Designing a minibinder against replication protein RepA

The target is replication protein RepA from a Candidatus Aenigmatarchaeota archaeon, possibly a single domain of it: MLYYKLKKISEIDLSKDKKISIIGRVLDVNDGFFILSDGKNKVEILSEKNVKAGQIVRVFCSIEENKIKADIIQNLDGLDLNLYKEVEELYSKIGD

The starting design is an 86-residue minibinder: MSKNLSRSELLLKMAKKLMKLMRQFRRISEKQDKKIFKKFYISPEYIEELEKWSKKLKKSGGGGNKELEQELEEKIKKYYRILMGF

The binder's first helix lies against a target helix bearing Leu83, Val87, Leu90 and Ile94, and reaches the target loop at Leu76 to Asp80. Its second helix covers target strand residues Phe60, Ile72 and Gln74, while its fourth meets target residues including Arg58, Tyr84 and Tyr91.

All structures and outcomes here are computed, so each verdict describes how good an interface is predicted to be, untested by experiment. Each candidate is built on the best design so far and compared with it, and its mutations carry forward only if it does better. Mutations always refer to the binder.

1. What do Lys17Arg, Gln24Asn, Lys39His and Leu83Tyr do to the starting design? Result: The predicted effect is negative. Arg17 keeps the salt bridge to target Glu86, while the shorter Asn24 shifts its packing from target Asp80 to Leu79. Binder Phe37 also leaves target Phe60, a loss of aromatic packing that may contribute.

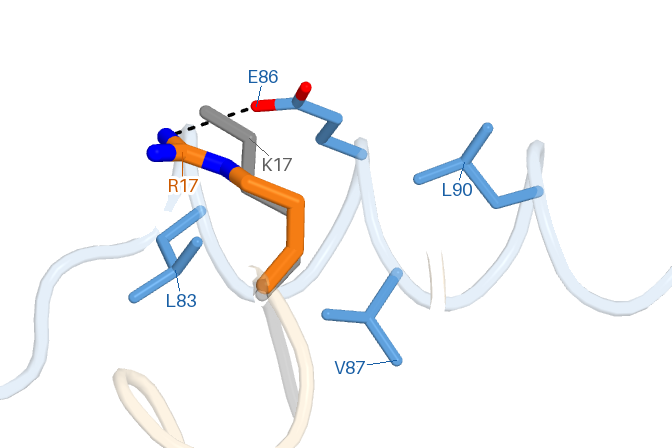
Lys17Arg beside target Leu83, Glu86 and Leu90, with the old side chain gray, the new one orange and target residues blue. Throughout, dashed lines are the polar contacts of just the one model drawn; the text counts only contacts that most of the models share.

2. How do Phe40Met and Glu73Asp fare? Result: They are predicted to be neutral. Flexible Met40 keeps target Phe60 and adds Arg58 and Gln74, whereas the shorter Asp73 hardly reaches target Ile94. Gain and loss may cancel.

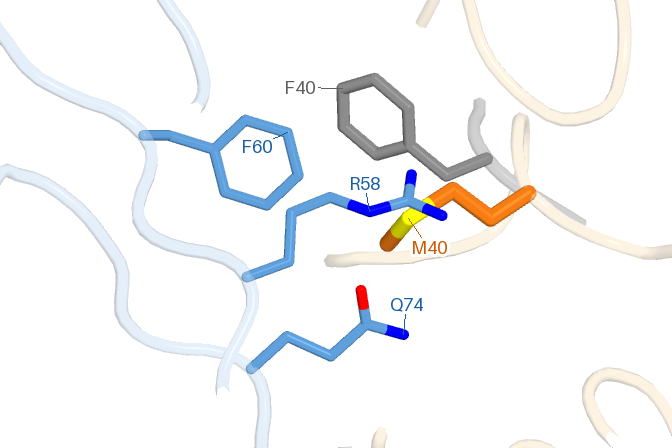
Phe40Met with target Arg58, Phe60 and Gln74.

3. What follows from Arg7Phe, Phe37Trp and Asn65Asp? Result: Predicted binding is about the same. Position 7 gives up its hydrogen bond to the backbone of target Ile94, and Trp37 trades target Phe60 and Ile72 for Leu76. The contacts do not explain why these losses are tolerated.

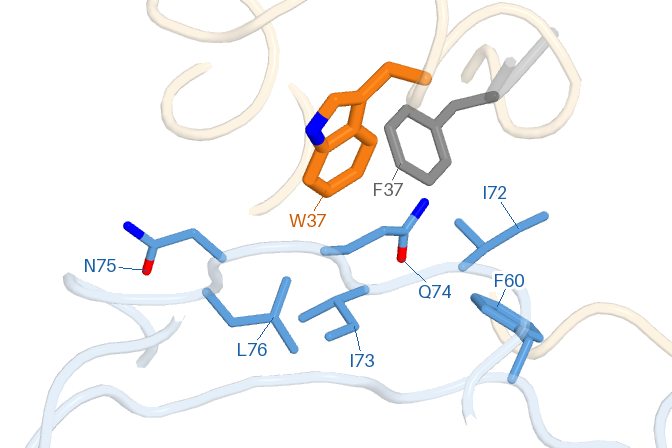
Phe37Trp among target Phe60, Ile72, Gln74 and Leu76.

4. Do Lys13Leu and Lys39Arg change anything? Result: The modelled interaction holds steady. Leucine rests on target Leu90 as lysine does, and Arg39 only grazes the start of the target chain.

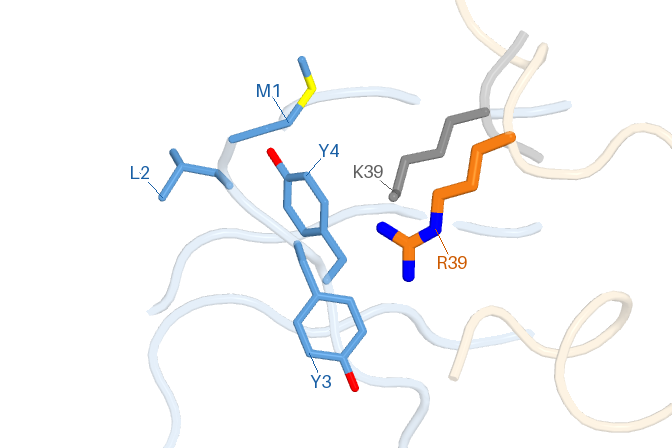
Lys39Arg near target Met1, Leu2 and Tyr4.

5. What if Lys13Leu, Met14Ala and Phe37Trp come together? Result: They are predicted to boost binding, and this becomes the best design so far. Ala14 keeps only target Leu90, giving up Val87, Tyr91 and Ile94. Unlike in candidate 3, Trp37 lays its broad ring on target Phe60, Ile72 and Gln74. The other two mutations have appeared in neutral candidates, so the smaller residue at 14 may help them settle, though it is never tested alone.

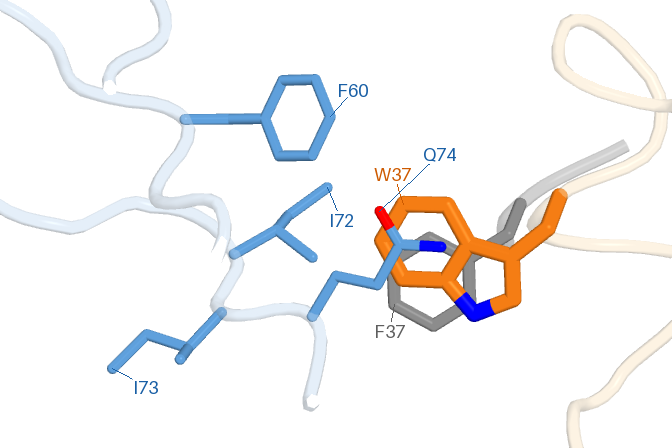
Phe37Trp with target Phe60, Ile72 and Gln74.

6. Where do Leu13Phe, Ile28Phe and Trp37Phe lead? Result: The modelled interaction gets weaker. Phe28 loses target Gly78, and binder Gln24 stops packing against target Asp80, suggesting that a ring fits this loop poorly. Phe37 keeps tryptophan's partners but offers them less surface.

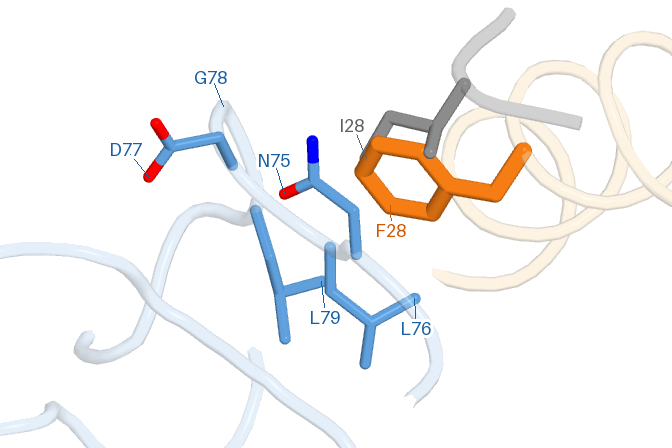
Ile28Phe along the target loop from Leu76 to Leu79.

7. What should we expect of Leu10Gly, Phe40Lys and Phe86Trp? Result: The predicted effect is neutral. Binder positions 7 and 10 release target Ile94, and Lys40 brings a positive charge close to target Arg58. Trp86 may compensate, forming a backbone hydrogen bond with target Tyr4 and lying against Tyr4, Phe60 and Ile72.

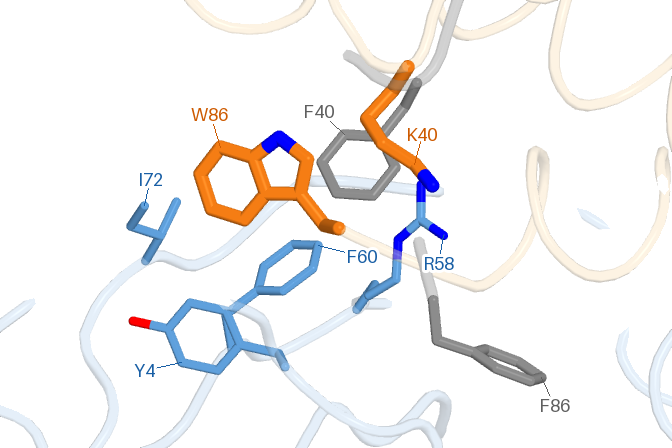
Phe86Trp and Phe40Lys near target Tyr4, Arg58, Phe60 and Ile72, with the old binder overlaid on the new pose.

8. How does the binder respond to Arg7Tyr, Leu13Met and Leu21Ile? Result: The set is predicted to diminish binding. Ile21 keeps all of leucine's partners, but binder Lys20 loses target Leu83, binder Gln32 its hydrogen bond to target Gln74, and binder Trp37 its contact with target Phe60. Isoleucine's branch near the backbone may nudge the helix, though the cause is not isolated.

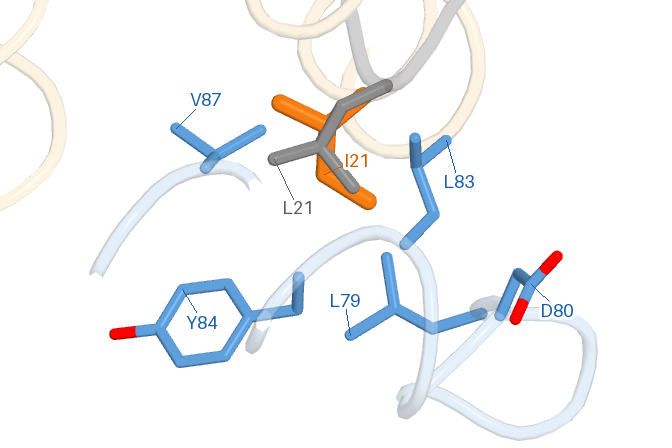
Leu21Ile amid target Leu79, Leu83, Tyr84 and Val87.

9. What about Met1Ser, Ser2Ile, Glu73Lys and Phe86Met? Result: The predicted effect is positive, and all four carry forward. Ile2 gains packing against target Leu90 and Lys93. Lys73 leaves target Ile94 to hydrogen-bond with the backbone of Asp96, where a positive charge plausibly suits the acidic chain end. Ser1 and Met86 make no lasting contact.

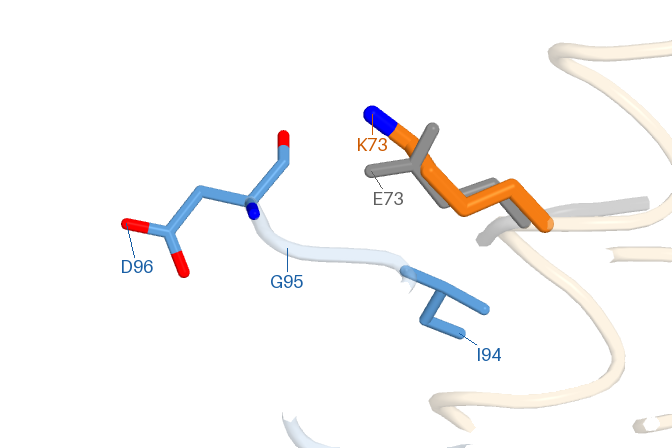
Glu73Lys beside target Ile94, Gly95 and Asp96.

10. What happens with Gln32Leu and Trp37Ser? Result: They are predicted to be strongly deleterious. Leucine's side chain cannot reproduce glutamine's hydrogen bonds to target Gln74 and the Asn75 backbone. Small, polar Ser37 loses target Phe60, Ile72 and Gln74 altogether. Either loss could account for the drop.

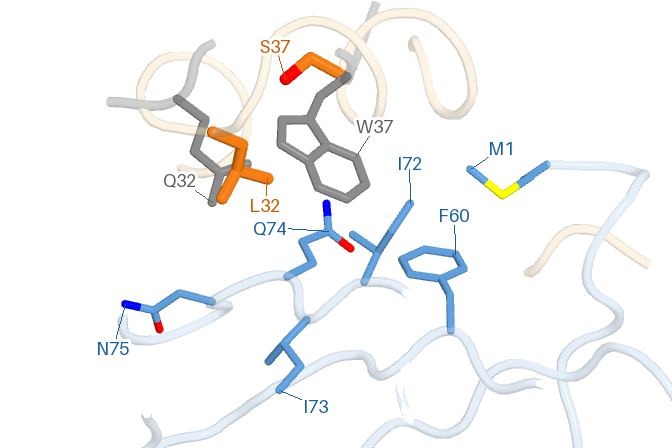
Gln32Leu and Trp37Ser with target Phe60, Ile72, Gln74 and Asn75.

11. Do Arg7Tyr, Leu11Met, Lys39Leu and Tyr80Trp help or hurt? Result: Together they are predicted to diminish binding. Trp80 adds target Tyr84 and Glu88, but binder Gln32 loses its hydrogen bonds and binder Trp37 slips off target Phe60. Losses around the strands seem to outweigh extra packing on the helix.

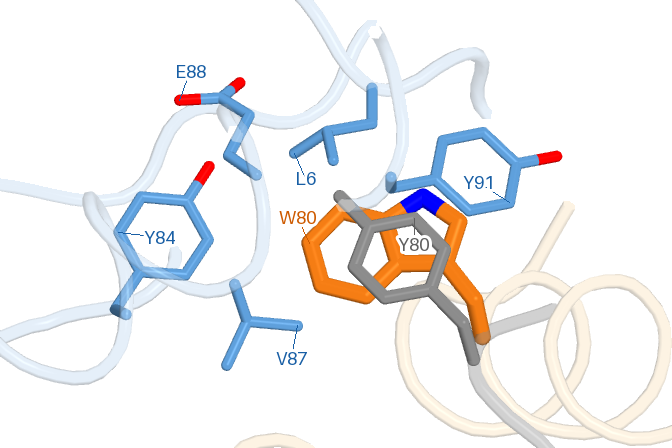
Tyr80Trp facing target Tyr84, Val87, Glu88 and Tyr91.

12. What is the effect of Leu21Asp and Arg27Leu? Result: The modelled interaction gets far weaker. The binder cannot be placed reliably, so its new contacts are unknown. Binder Leu21 normally nestles among target Leu79, Leu83, Tyr84 and Val87, while binder Arg27 is peripheral. Burying a charge at 21 is therefore the likelier cause.

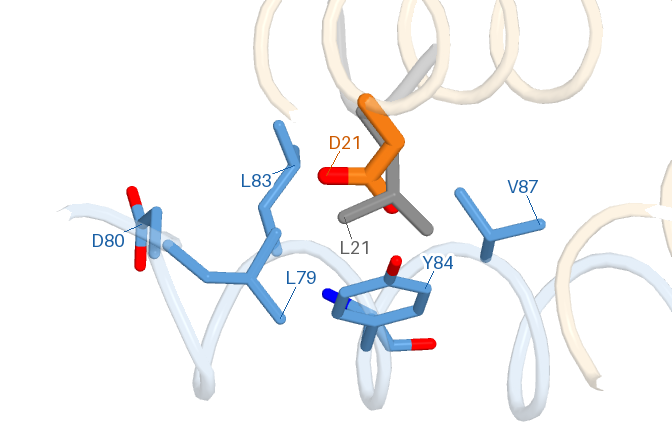
Leu21Asp with target Leu79, Leu83, Tyr84 and Val87.

13. How do Ile36Phe and Lys39Pro play out? Result: The pair is predicted to be beneficial and joins the best design so far. Where isoleucine has no stable partner, Phe36 reaches target Met1 and Ile72. Pro39 rests on target Leu2, replacing a lysine that merely brushes Met1. Covering this nonpolar edge probably helps, despite proline's tendency to disturb helices.

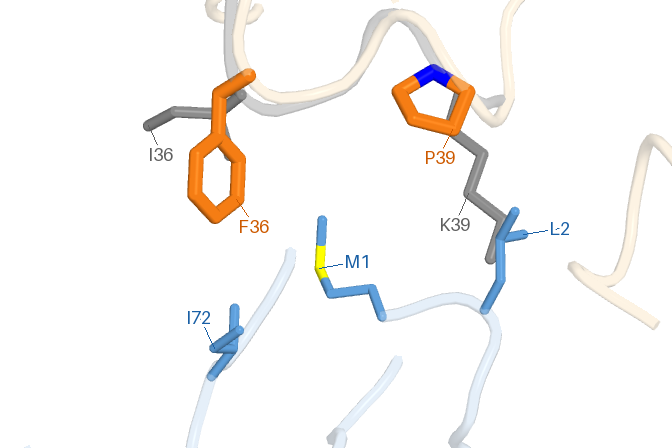
Ile36Phe and Lys39Pro beside target Met1, Leu2 and Ile72.

14. What comes of Leu13Glu, Ala14Asp, Leu18Glu and Phe25Trp? Result: The predicted effect is strongly negative. Glu13 and Asp14 sit against target Leu90, and Glu18 nearly loses target Val87. Carboxylates probably suit this oily face badly, especially with target Glu86 nearby. Trp25 retains target Leu76 and Leu79, but binder Trp37 leaves target Met1 and Phe60.

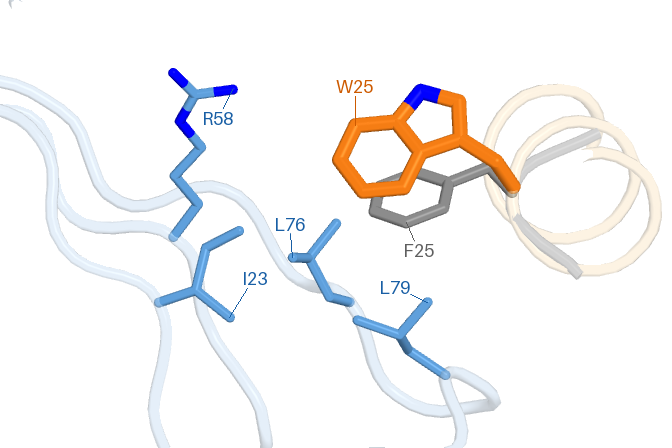
Phe25Trp among target Ile23, Arg58, Leu76 and Leu79.

15. Do Arg27Lys, Lys35Ala, Phe36Leu and Arg81Lys matter? Result: They are predicted to be neutral. Leu36 keeps target Met1 without Ile72, and Lys81 lacks arginine's hydrogen bond to target Tyr91, so those lost contacts appear dispensable here. Binder positions 27 and 35 have no regular partner either way.

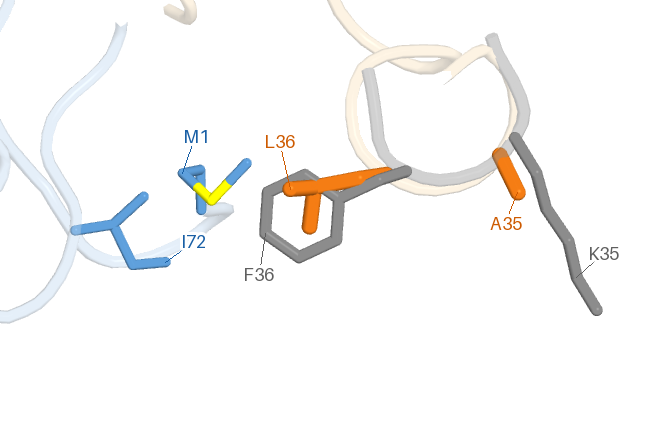
Phe36Leu and Lys35Ala with target Met1 and Ile72.

16. What do Gln32Asn, Trp37Phe and Lys73Glu bring? Result: They are predicted to diminish binding sharply. The shorter Asn32 loses the hydrogen bonds to target Gln74 and Asn75, and Phe37 misses target Met1 and Phe60. Glu73 abandons target Asp96 for Ile94, perhaps through charge repulsion. All three may contribute.

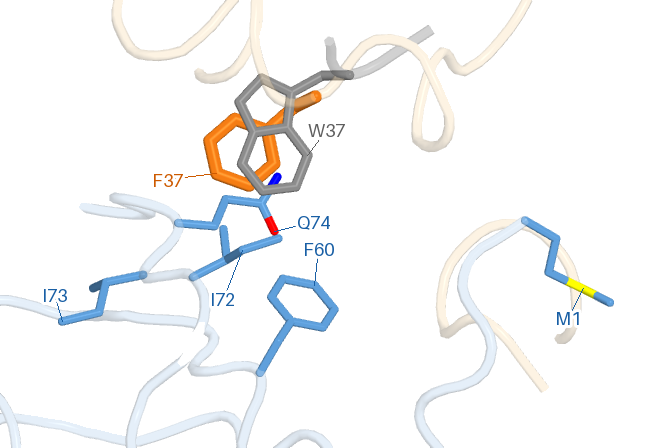
Trp37Phe near target Met1, Phe60, Ile72 and Gln74.

17. How does a candidate with Arg7Asn, Leu13Val, Phe25Leu and Tyr80Gln compare? Result: Its modelled interaction is weaker. Asn7 loses target Ile94, and Gln80 keeps target Tyr91 but not Val87. Val13 and Leu25 retain their partners with smaller side chains, so thinner cover of the nonpolar surface is a plausible cause.

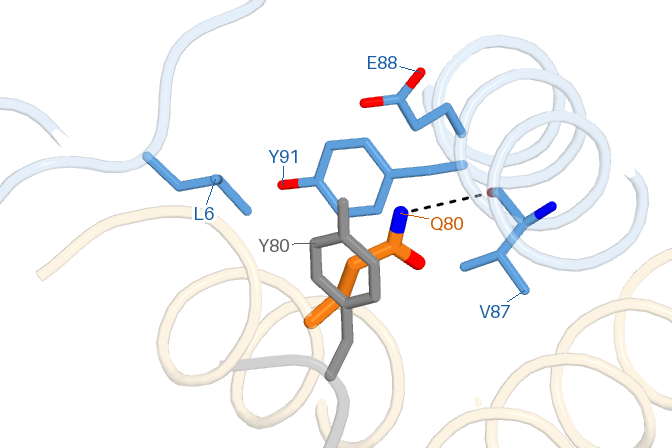
Tyr80Gln beside target Val87, Glu88 and Tyr91.

18. What happens on introducing Phe40Asn and Leu83Met? Result: The pair is predicted to be highly deleterious. Asn40 loses target Met1 and Phe60 and scarcely reaches Arg58, while binder Phe36 and Trp37 also leave target Met1. Met83 preserves the backbone hydrogen bond to target Arg58, which points to position 40 as the likelier cause.

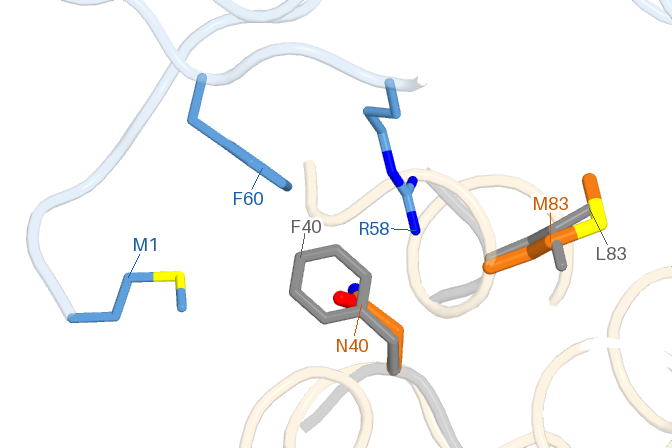
Phe40Asn and Leu83Met with target Met1, Arg58 and Phe60.

19. Where do Phe36Tyr, Pro39Ala and Lys77Arg take the design? Result: The modelled interaction gets much weaker. Tyr36 leaves target Met1 and Ile72, and Ala39 loses target Leu2. Arg77 exchanges a salt bridge with target Asp96 for a hydrogen bond to the Gly95 backbone. Loosening contacts at both ends of the target chain probably explains the drop.

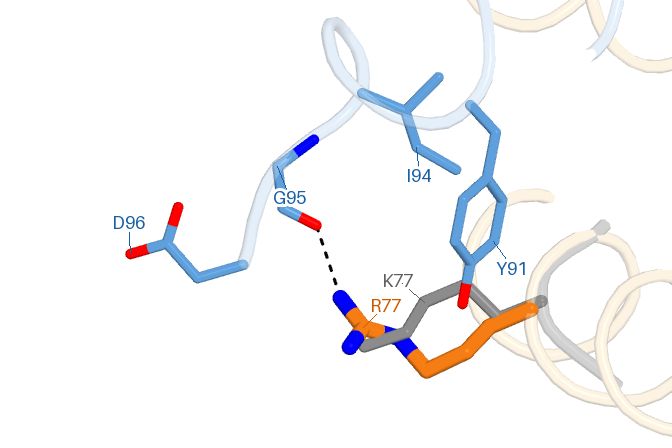
Lys77Arg near target Tyr91, Gly95 and Asp96.

The best design overall is candidate 13: SIKNLSRSELLLLAAKKLMKLMRQFRRISEKQDKKFWKPFYISPEYIEELEKWSKKLKKSGGGGNKELEQELKEKIKKYYRILMGM

It carries Met1Ser, Ser2Ile, Lys13Leu, Met14Ala, Ile36Phe, Phe37Trp, Lys39Pro, Glu73Lys and Phe86Met. Its interface is modelled with confidence, and its predicted binding is far better than that of the starting design.

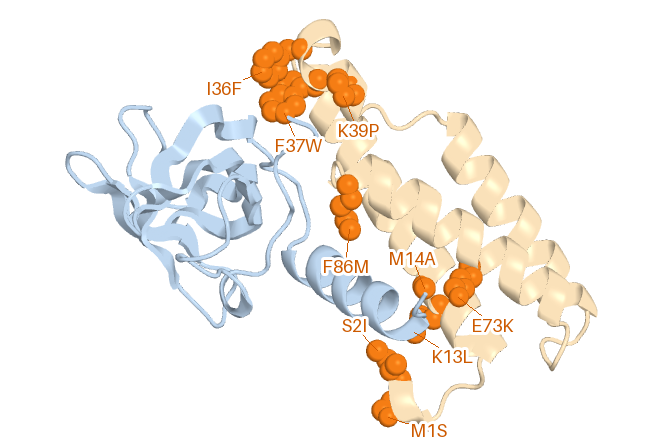
The whole final complex, with the target pale blue, the binder pale orange and side chains that differ from the start as orange spheres.

What, then, does this target want? Since mutations come in groups, the lessons are inferences. Along the target helix and adjoining loop, the predictions favor a nonpolar binder face: Leu21 at its heart, flanked by Leu18, Phe25 and Ile28, with Tyr80 alongside and Ile2 at the edge. Alanine suffices at binder position 14. On the target strands and the start of its chain, they favor binder Trp37, phenylalanine or leucine at 36, proline at 39 and a sizeable nonpolar residue at 40.

Among polar contacts, the predictions favor binder Gln32 reaching target Gln74 and Asn75, and lysines at 73 and 77 beside target Asp96. The best design also keeps the salt bridge from binder Lys17 to target Glu86. The predictions argue against acids on the first helix's contact face, small polar residues at binder positions 37 and 40, and added bulk that comes at the expense of the strand contacts.